Student: The target is the anti-sigma F factor antagonist from Clostridia.

Target sequence: MLINIDTMQGAVVVRPAGEIDLGVSERLRTSIDTALEQYETGHLIINLKSVSYIDSSGLGVLLGRYKRLAASGGRVSLVAPMPQVKKILELSGLLRIMGEYRSEEEAVAGAV

Starting binder: SGLTGDELVQLWNRAARPASIKRLKELIEEGKAEVKRTGTKRAKGQLARMKEALKMLEEHDNPEVHLYYIARALQ

Predicted complex (target, then binder):
């Protein structure tokens, strides 16, 4: 699984690609945490456009990062989930607490 | 001025949990129709997992429990 990390106007942007399952969830978690410590941001953007599958371990990573960001008044935004991933996110309730956007640019604008 | 763990659970149970329960009930009705139409082991298994997820969402207020059973239901 490839994970690309960048910054955009004060947000940390994380771009995982492939399947998010038990085998990679810890690596995704630590990659996000390292970036959050390095950039001290209040806004985490996770671009899901290249994520084909997510299981409960991956959903747990998303929830845990939300808990971390929300503890200091921050937020998590999700970008462009594929239909099958969006269905899981919607049913799990994560879309009730995280913003969903069509692009990283919209996610940044929505945070203001 | 952040969100505590208890406050996250309260937010979850106020916002996410009711929406998930409502959607699961809809999916269970769709699953019953699918089982009636096809009768496959796959359709029956998925319906059973959705019913289990609904039970867990109704009986527990722990978001991690909810996420586990919901993901299993959609596999």
């Amino acid at each position: 699984m490839l994970i690309n990390i960048d910054t955009m106007q004060g947000a940390v942007v994380v771009r995982p690609a492939g399947e998010i399952d038990l085998g990679v969830s810890e690596r995704l978690r630590t990659s996000i945490d390292t970036a959050l410590e390095q950039y001290e941001t209040g806004h985490l953007i996770i671009n899901l456009k290249s994520v084909s599958y997510i299981d409960s371990s991956g959903l747990g990573v998303l929830l845990g990062r939300y808990k971390r960001l929300a503890a200091s008044g921050g937020r998590v935004s999700l970008v462009a989930p594929m239909p099958q991933v969006k269905k899981i996110l919607e049913l799990s309730g994560l879309l009730r607490i995280m913003g969903e956007y069509r692009s990283e640019e919209e996610a940044v604008a929505g945070a203001v | 001025s952040g969100l505590t763990g208890d406050e996250l659970v309260q937010l979850w149970n106020r916002a996410a949990r009711p929406a998930s329960i409502k959607r699961l009930k809809e999916l269970i009705e769709e699953g019953k129709a699918e089982v009636k139409r096809t009768g496959t082991k796959r359709a029956k298994g998925q319906l059973a997992r959705m019913k289990e997820a609904l039970k867990m969402l109704e009986e527990h207020d722990n978001p991690e429990v909810h996420l586990y059973y919901i993901a299993r239901a959609l596999q």

All structures and binding effects here are predictions from computer models of the interface, not measurements.

What does the binder swap L74M do?

Tutor: L74, in binder helix 3, rests against target K87, I88 and L91. With methionine, the candidate is predicted to bind more tightly and becomes the current lead. M74 keeps those partners, and its flexible, nonpolar chain may fit them better. Elsewhere, binder E64 gains a salt bridge to target K67.

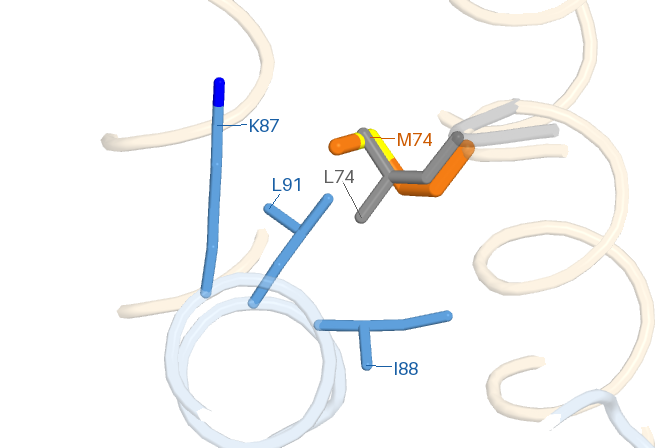
L74M beside target K87, I88 and L91, with the old side chain gray, the new one orange and target residues blue. The close-ups each come from a single predicted structure, whose polar contacts are dashed; a bond that most other predictions lack is treated as absent in the text.

Student: What about S1G?

Tutor: S1, at the binder's tip, only grazes target G73. Predicted binding is essentially unchanged, so the lead stays. Glycine grazes the same residue, suggesting this side chain contributes little.

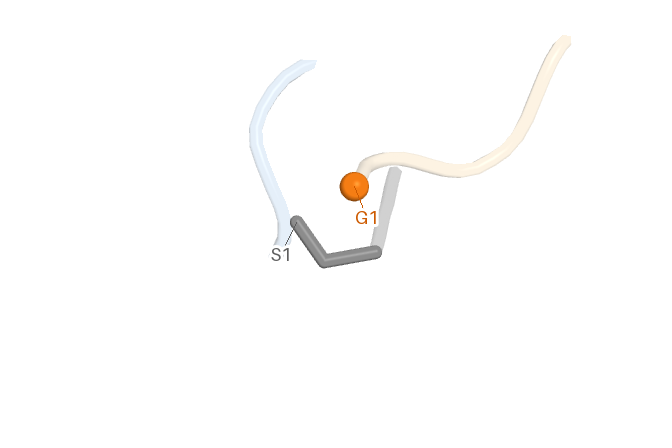
S1G, with no target residue near enough to draw.

Student: And W12D + A71F?

Tutor: W12, in binder helix 1, covers target S92, G93, L94 and I97, while A71, in helix 3, meets target D55 and S56. The pair is expected to hurt badly, and no reliable bound arrangement emerges. Aspartate may strip away nonpolar cover, or phenylalanine may crowd a tight spot; their effects can't be separated.

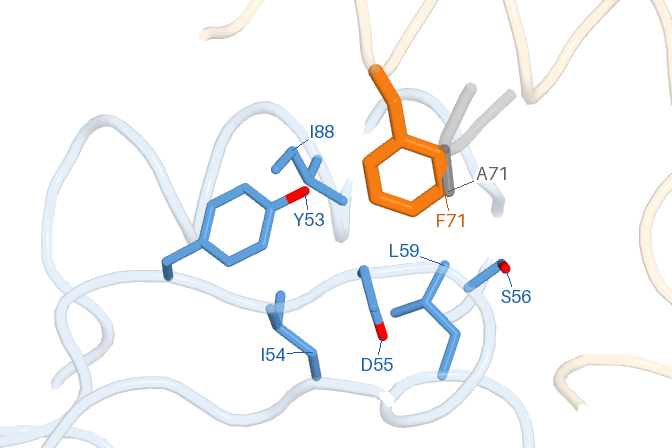
A71F with target Y53, I54, D55, S56, L59 and I88.

Student: How does L67Y fare?

Tutor: Binder L67, in helix 3, touches target L59, L63 and S92. This candidate is predicted to bind far more weakly. Its placement is too uncertain to read contacts from, but a bulky ring with a hydroxyl plausibly suits this leucine-lined patch poorly.

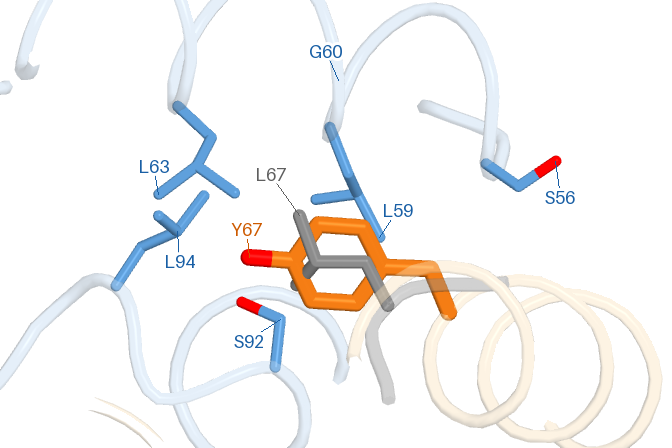
L67Y with target S56, L59, G60, L63, S92 and L94.

Student: What happens with L27F?

Tutor: L27, in binder helix 1, leans on target L91. The swap is expected to help, and it joins L74M in the current lead. F27 keeps L91 and also reaches target K87, perhaps laying its ring along the lysine's nonpolar stem. Binder L3 also shifts its backbone hydrogen bond from target A70 to K67.

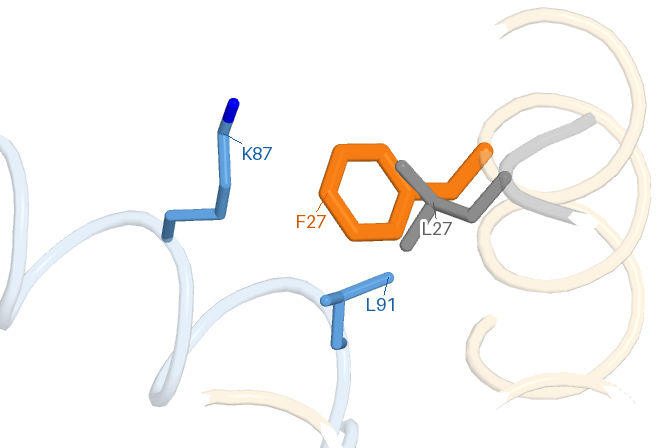
L27F with target K87 and L91.

Student: And I70T?

Tutor: I70, in binder helix 3, sits against target L91 and S92. Predicted binding stays about level, and the lead keeps isoleucine. Threonine, also branched near the backbone, retains both contacts, so a smaller, more polar residue seems tolerable here.

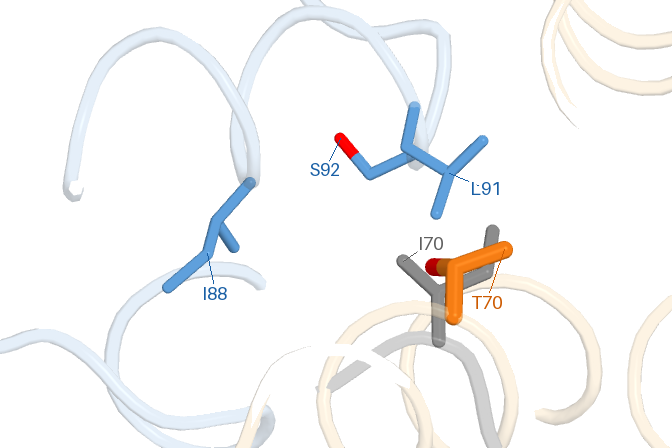
I70T with target I88, L91 and S92.

Student: What does L67F do?

Tutor: In the current lead, binder L67 contacts target L59 and L63. With phenylalanine, the candidate is predicted to bind more weakly. The ring adds target S56, G60, S92 and L94, but binder L3 loses its hold on target K67 and A71. As with tyrosine, bulk may disturb the fit, so touching more residues need not help.

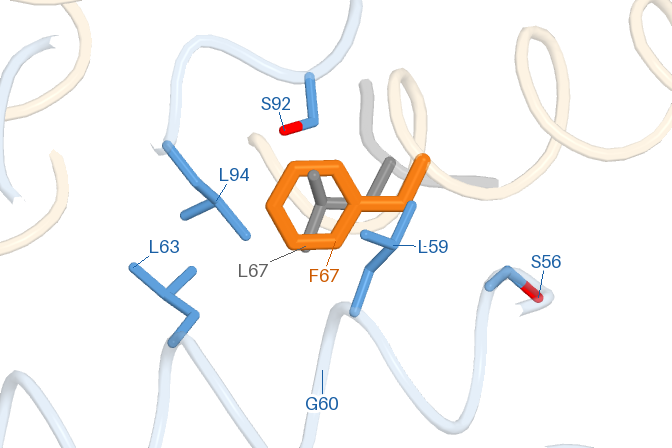
L67F with target S56, L59, G60, L63, S92 and L94.

Student: How about L8T?

Tutor: L8, in binder helix 1, lies against target L63, Y66 and K67. This swap is expected to hurt. Threonine keeps Y66 and K67 but misses L63, and binder L3 shifts too. The shorter side chain probably leaves a gap in this arrangement.

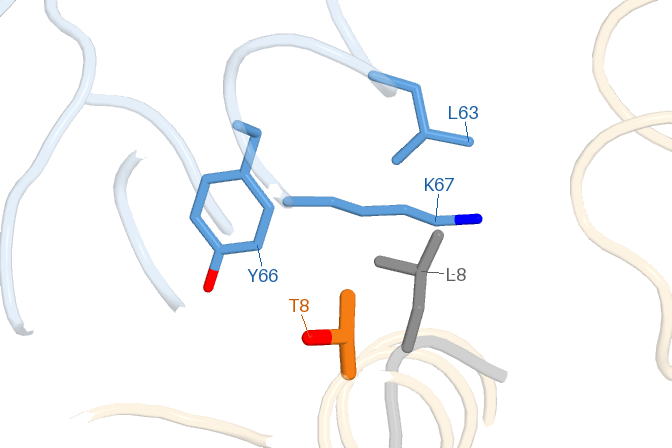
L8T with target L63, Y66 and K67.

Student: And L3I?

Tutor: L3, in the binder's opening loop, touches target K67, A70 and A71, with a backbone hydrogen bond to K67. Isoleucine is predicted to weaken binding. Its contact and backbone bond involve only A70, and binder L8 loses target L63. Branching closer to the backbone may seat the loop differently.

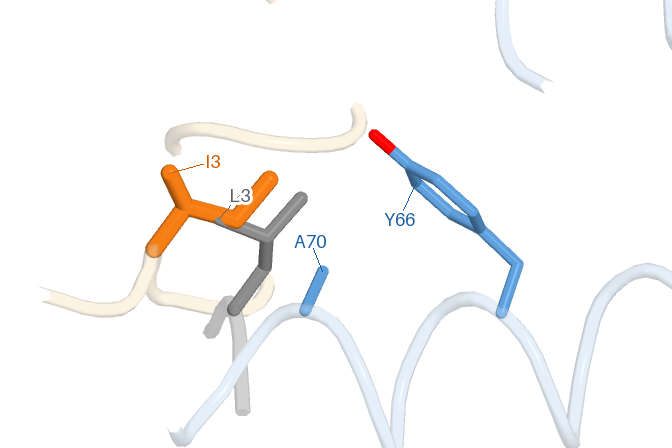
L3I with target Y66 and A70, the old binder overlaid on the new pose.

Student: What comes of M50A?

Tutor: M50, in binder helix 2, has no lasting contact with the target. The candidate is predicted to bind more tightly and takes over as the current lead. Alanine makes no lasting contact either, but binder R23 now meets target L91, and binder E30 forms a salt bridge with target K87. The helices may settle differently, though that is only an inference.

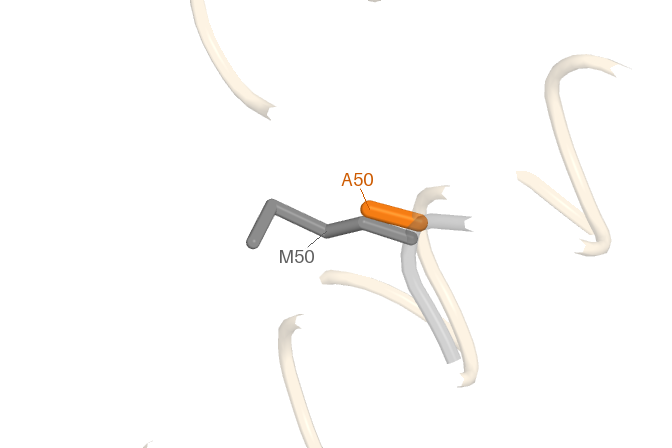
M50A, with no target residue within drawing range.

Student: What about L3E?

Tutor: Binder L3 still holds target K67, A70 and A71, including the backbone bond to K67. Glutamate is expected to hurt greatly. E3 keeps no stable contact, perhaps because a charged group prefers water to these alanines.

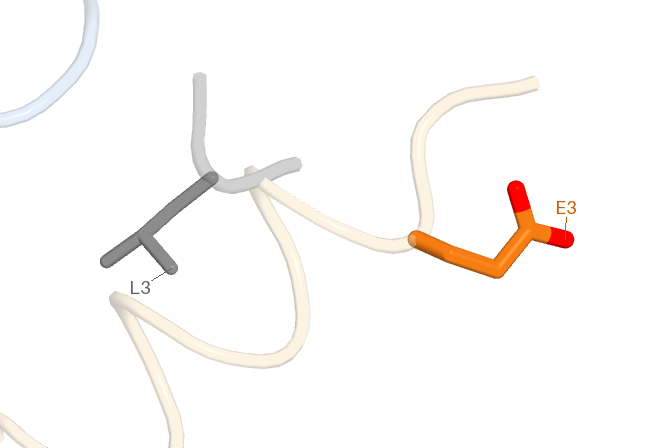
L3E, with the old binder overlaid on the new pose and no target residue close enough to show.

Student: And N13F + I70T?

Tutor: N13, in binder helix 1, has no persistent target contact, and binder I70 meets target L91 and S92. Together the swaps are predicted to tighten binding, so both enter the current lead. T70 keeps its partners, while F13 makes no steady contact. Binder D6 gains a salt bridge to target K67, and binder L8 reaches target A70 and A71, as binder L3 releases K67 and A70. I70T alone was neutral in an earlier lead, which hints at an indirect effect of F13 without isolating it.

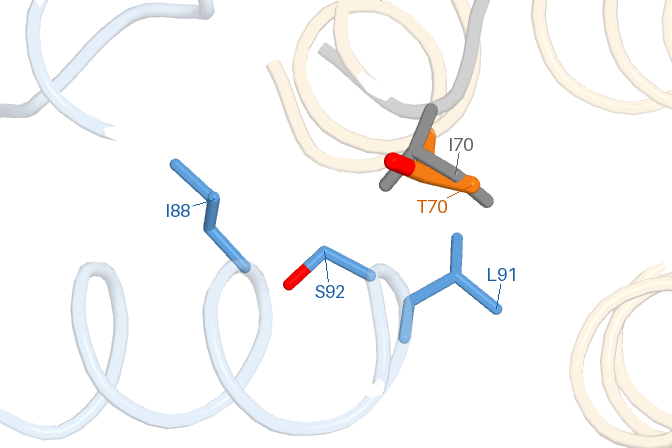
I70T with target I88, L91 and S92.

Student: How does L67I compare?

Tutor: Binder L67 now touches just target L59. No real change in binding is predicted, and leucine stays. Isoleucine adds target S56 and L63 without benefit. Set beside the aromatic swaps, this suggests the site prefers a leucine-sized aliphatic group.

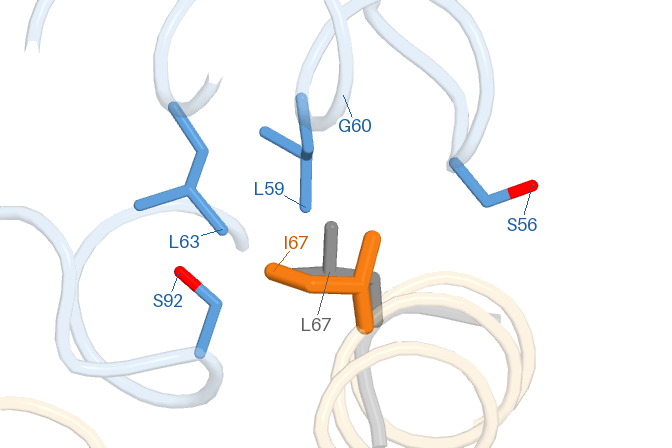
L67I with target S56, L59, G60, L63 and S92.

Student: What about L8E + Q75N?

Tutor: Binder L8 now contacts target Y66, A70 and A71. Q75, at the binder's end, touches and hydrogen-bonds to target Y53. The pair is expected to make little difference, so the lead stands. E8 keeps Y66 and A70, while N75 stays against Y53 and bonds to the backbone of target I54. Position 8 may be more forgiving now that it has left target L63, or the swaps may offset each other.

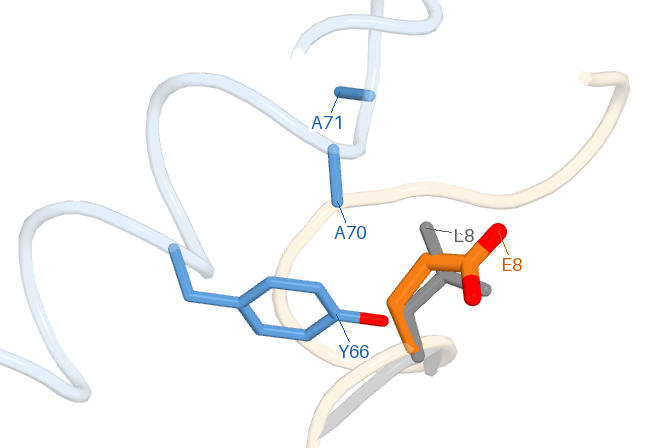
L8E with target Y66, A70 and A71.

Student: And L24A?

Tutor: L24, in binder helix 1, presses on target L91. Weaker binding is predicted. Alanine only brushes L91, so the loss probably comes from uncovering that nonpolar side chain.

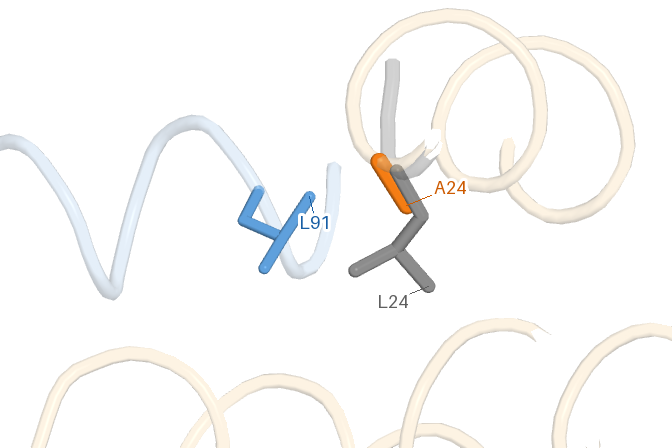
L24A with target L91.

Student: What does D6E + A16L do?

Tutor: Both lie in binder helix 1, where D6 forms a salt bridge with target K67 and A16 skims target S92, G93 and R96. The candidate is predicted to bind much more weakly. E6 keeps the bridge and L16 settles against G93 and R96, but binder S20 loses its hydrogen bond to the backbone of target L91, and binder L8 loses target Y66 and A71. Leucine might wedge the helix away, though neither swap is tested alone.

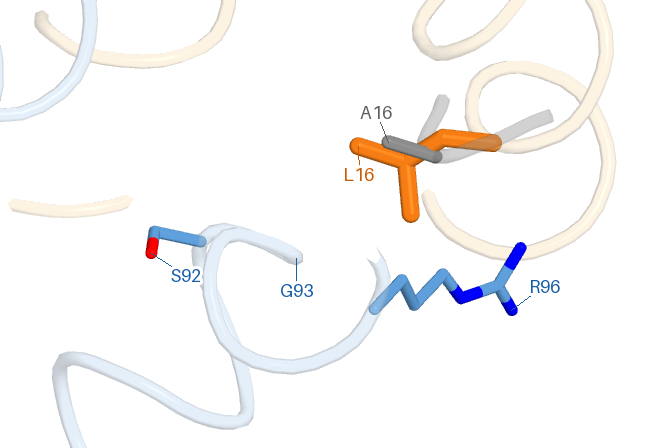
A16L with target S92, G93 and R96.

Student: And W12N + A71D?

Tutor: Binder W12 spans target L63, G93, L94 and I97 and hydrogen-bonds to G93's backbone; binder A71 meets target D55 and S56. These swaps are expected to hurt severely. N12 bonds to target Y66 but keeps only I97 of the old partners. D71 gains hydrogen bonds to S56, yet puts a negative charge beside D55. Lost nonpolar cover, charge repulsion or both could outweigh the new bonds.

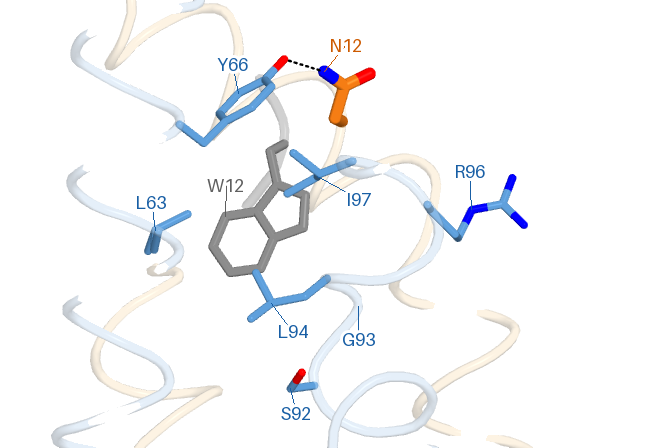
W12N with target L63, Y66, S92, G93, L94, R96 and I97.

Student: Which design comes out best overall?

Tutor: The one carrying N13F + L27F + M50A + I70T + L74M, which is predicted to bind far more tightly than the start, with a confidently modelled interface.

Final binder: SGLTGDELVQLWFRAARPASIKRLKEFIEEGKAEVKRTGTKRAKGQLARAKEALKMLEEHDNPEVHLYYTARAMQ

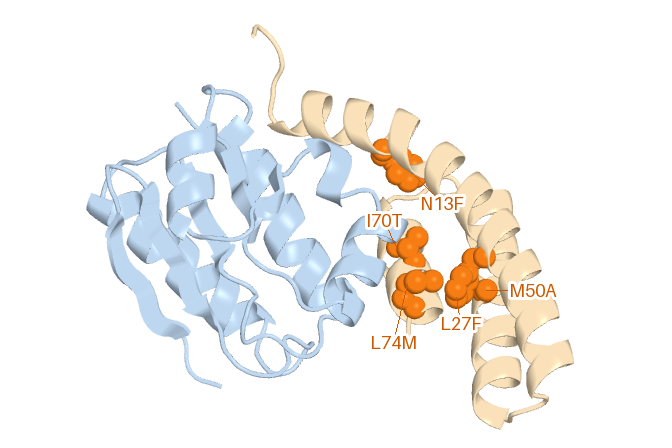
The final complex, with the target pale blue, the binder pale orange and side chains changed from the start as orange spheres.

Student: So what does this target want from a binder?

Tutor: The predictions favor nonpolar cover from binder helices 1 and 3. Around target K87, I88 and L91, they prefer methionine at binder position 74, leucine at 24 and phenylalanine at 27, although that ring's contacts do not persist in the final model. Position 70 accepts isoleucine or threonine. Against target L59, position 67 suits leucine or isoleucine rather than an aromatic ring.

They also favor keeping binder W12 over target L63, L94 and I97, with small residues at binder 16 and 71, though that evidence comes only from paired swaps. Polar links border this core: binder D6 to target K67, binder S20 and H66 to the target backbone at L91 and S92, and binder Q75 to target Y53.

Near target Y66 to A71, leucine is the safest choice at binder 3 and 8, with isoleucine or glutamate at 3 and threonine at 8 disfavored where tried. Changes away from the interface, such as M50A, can help too, while extra contacts bought with bulk or charge bring no predicted gain if the surrounding fit suffers.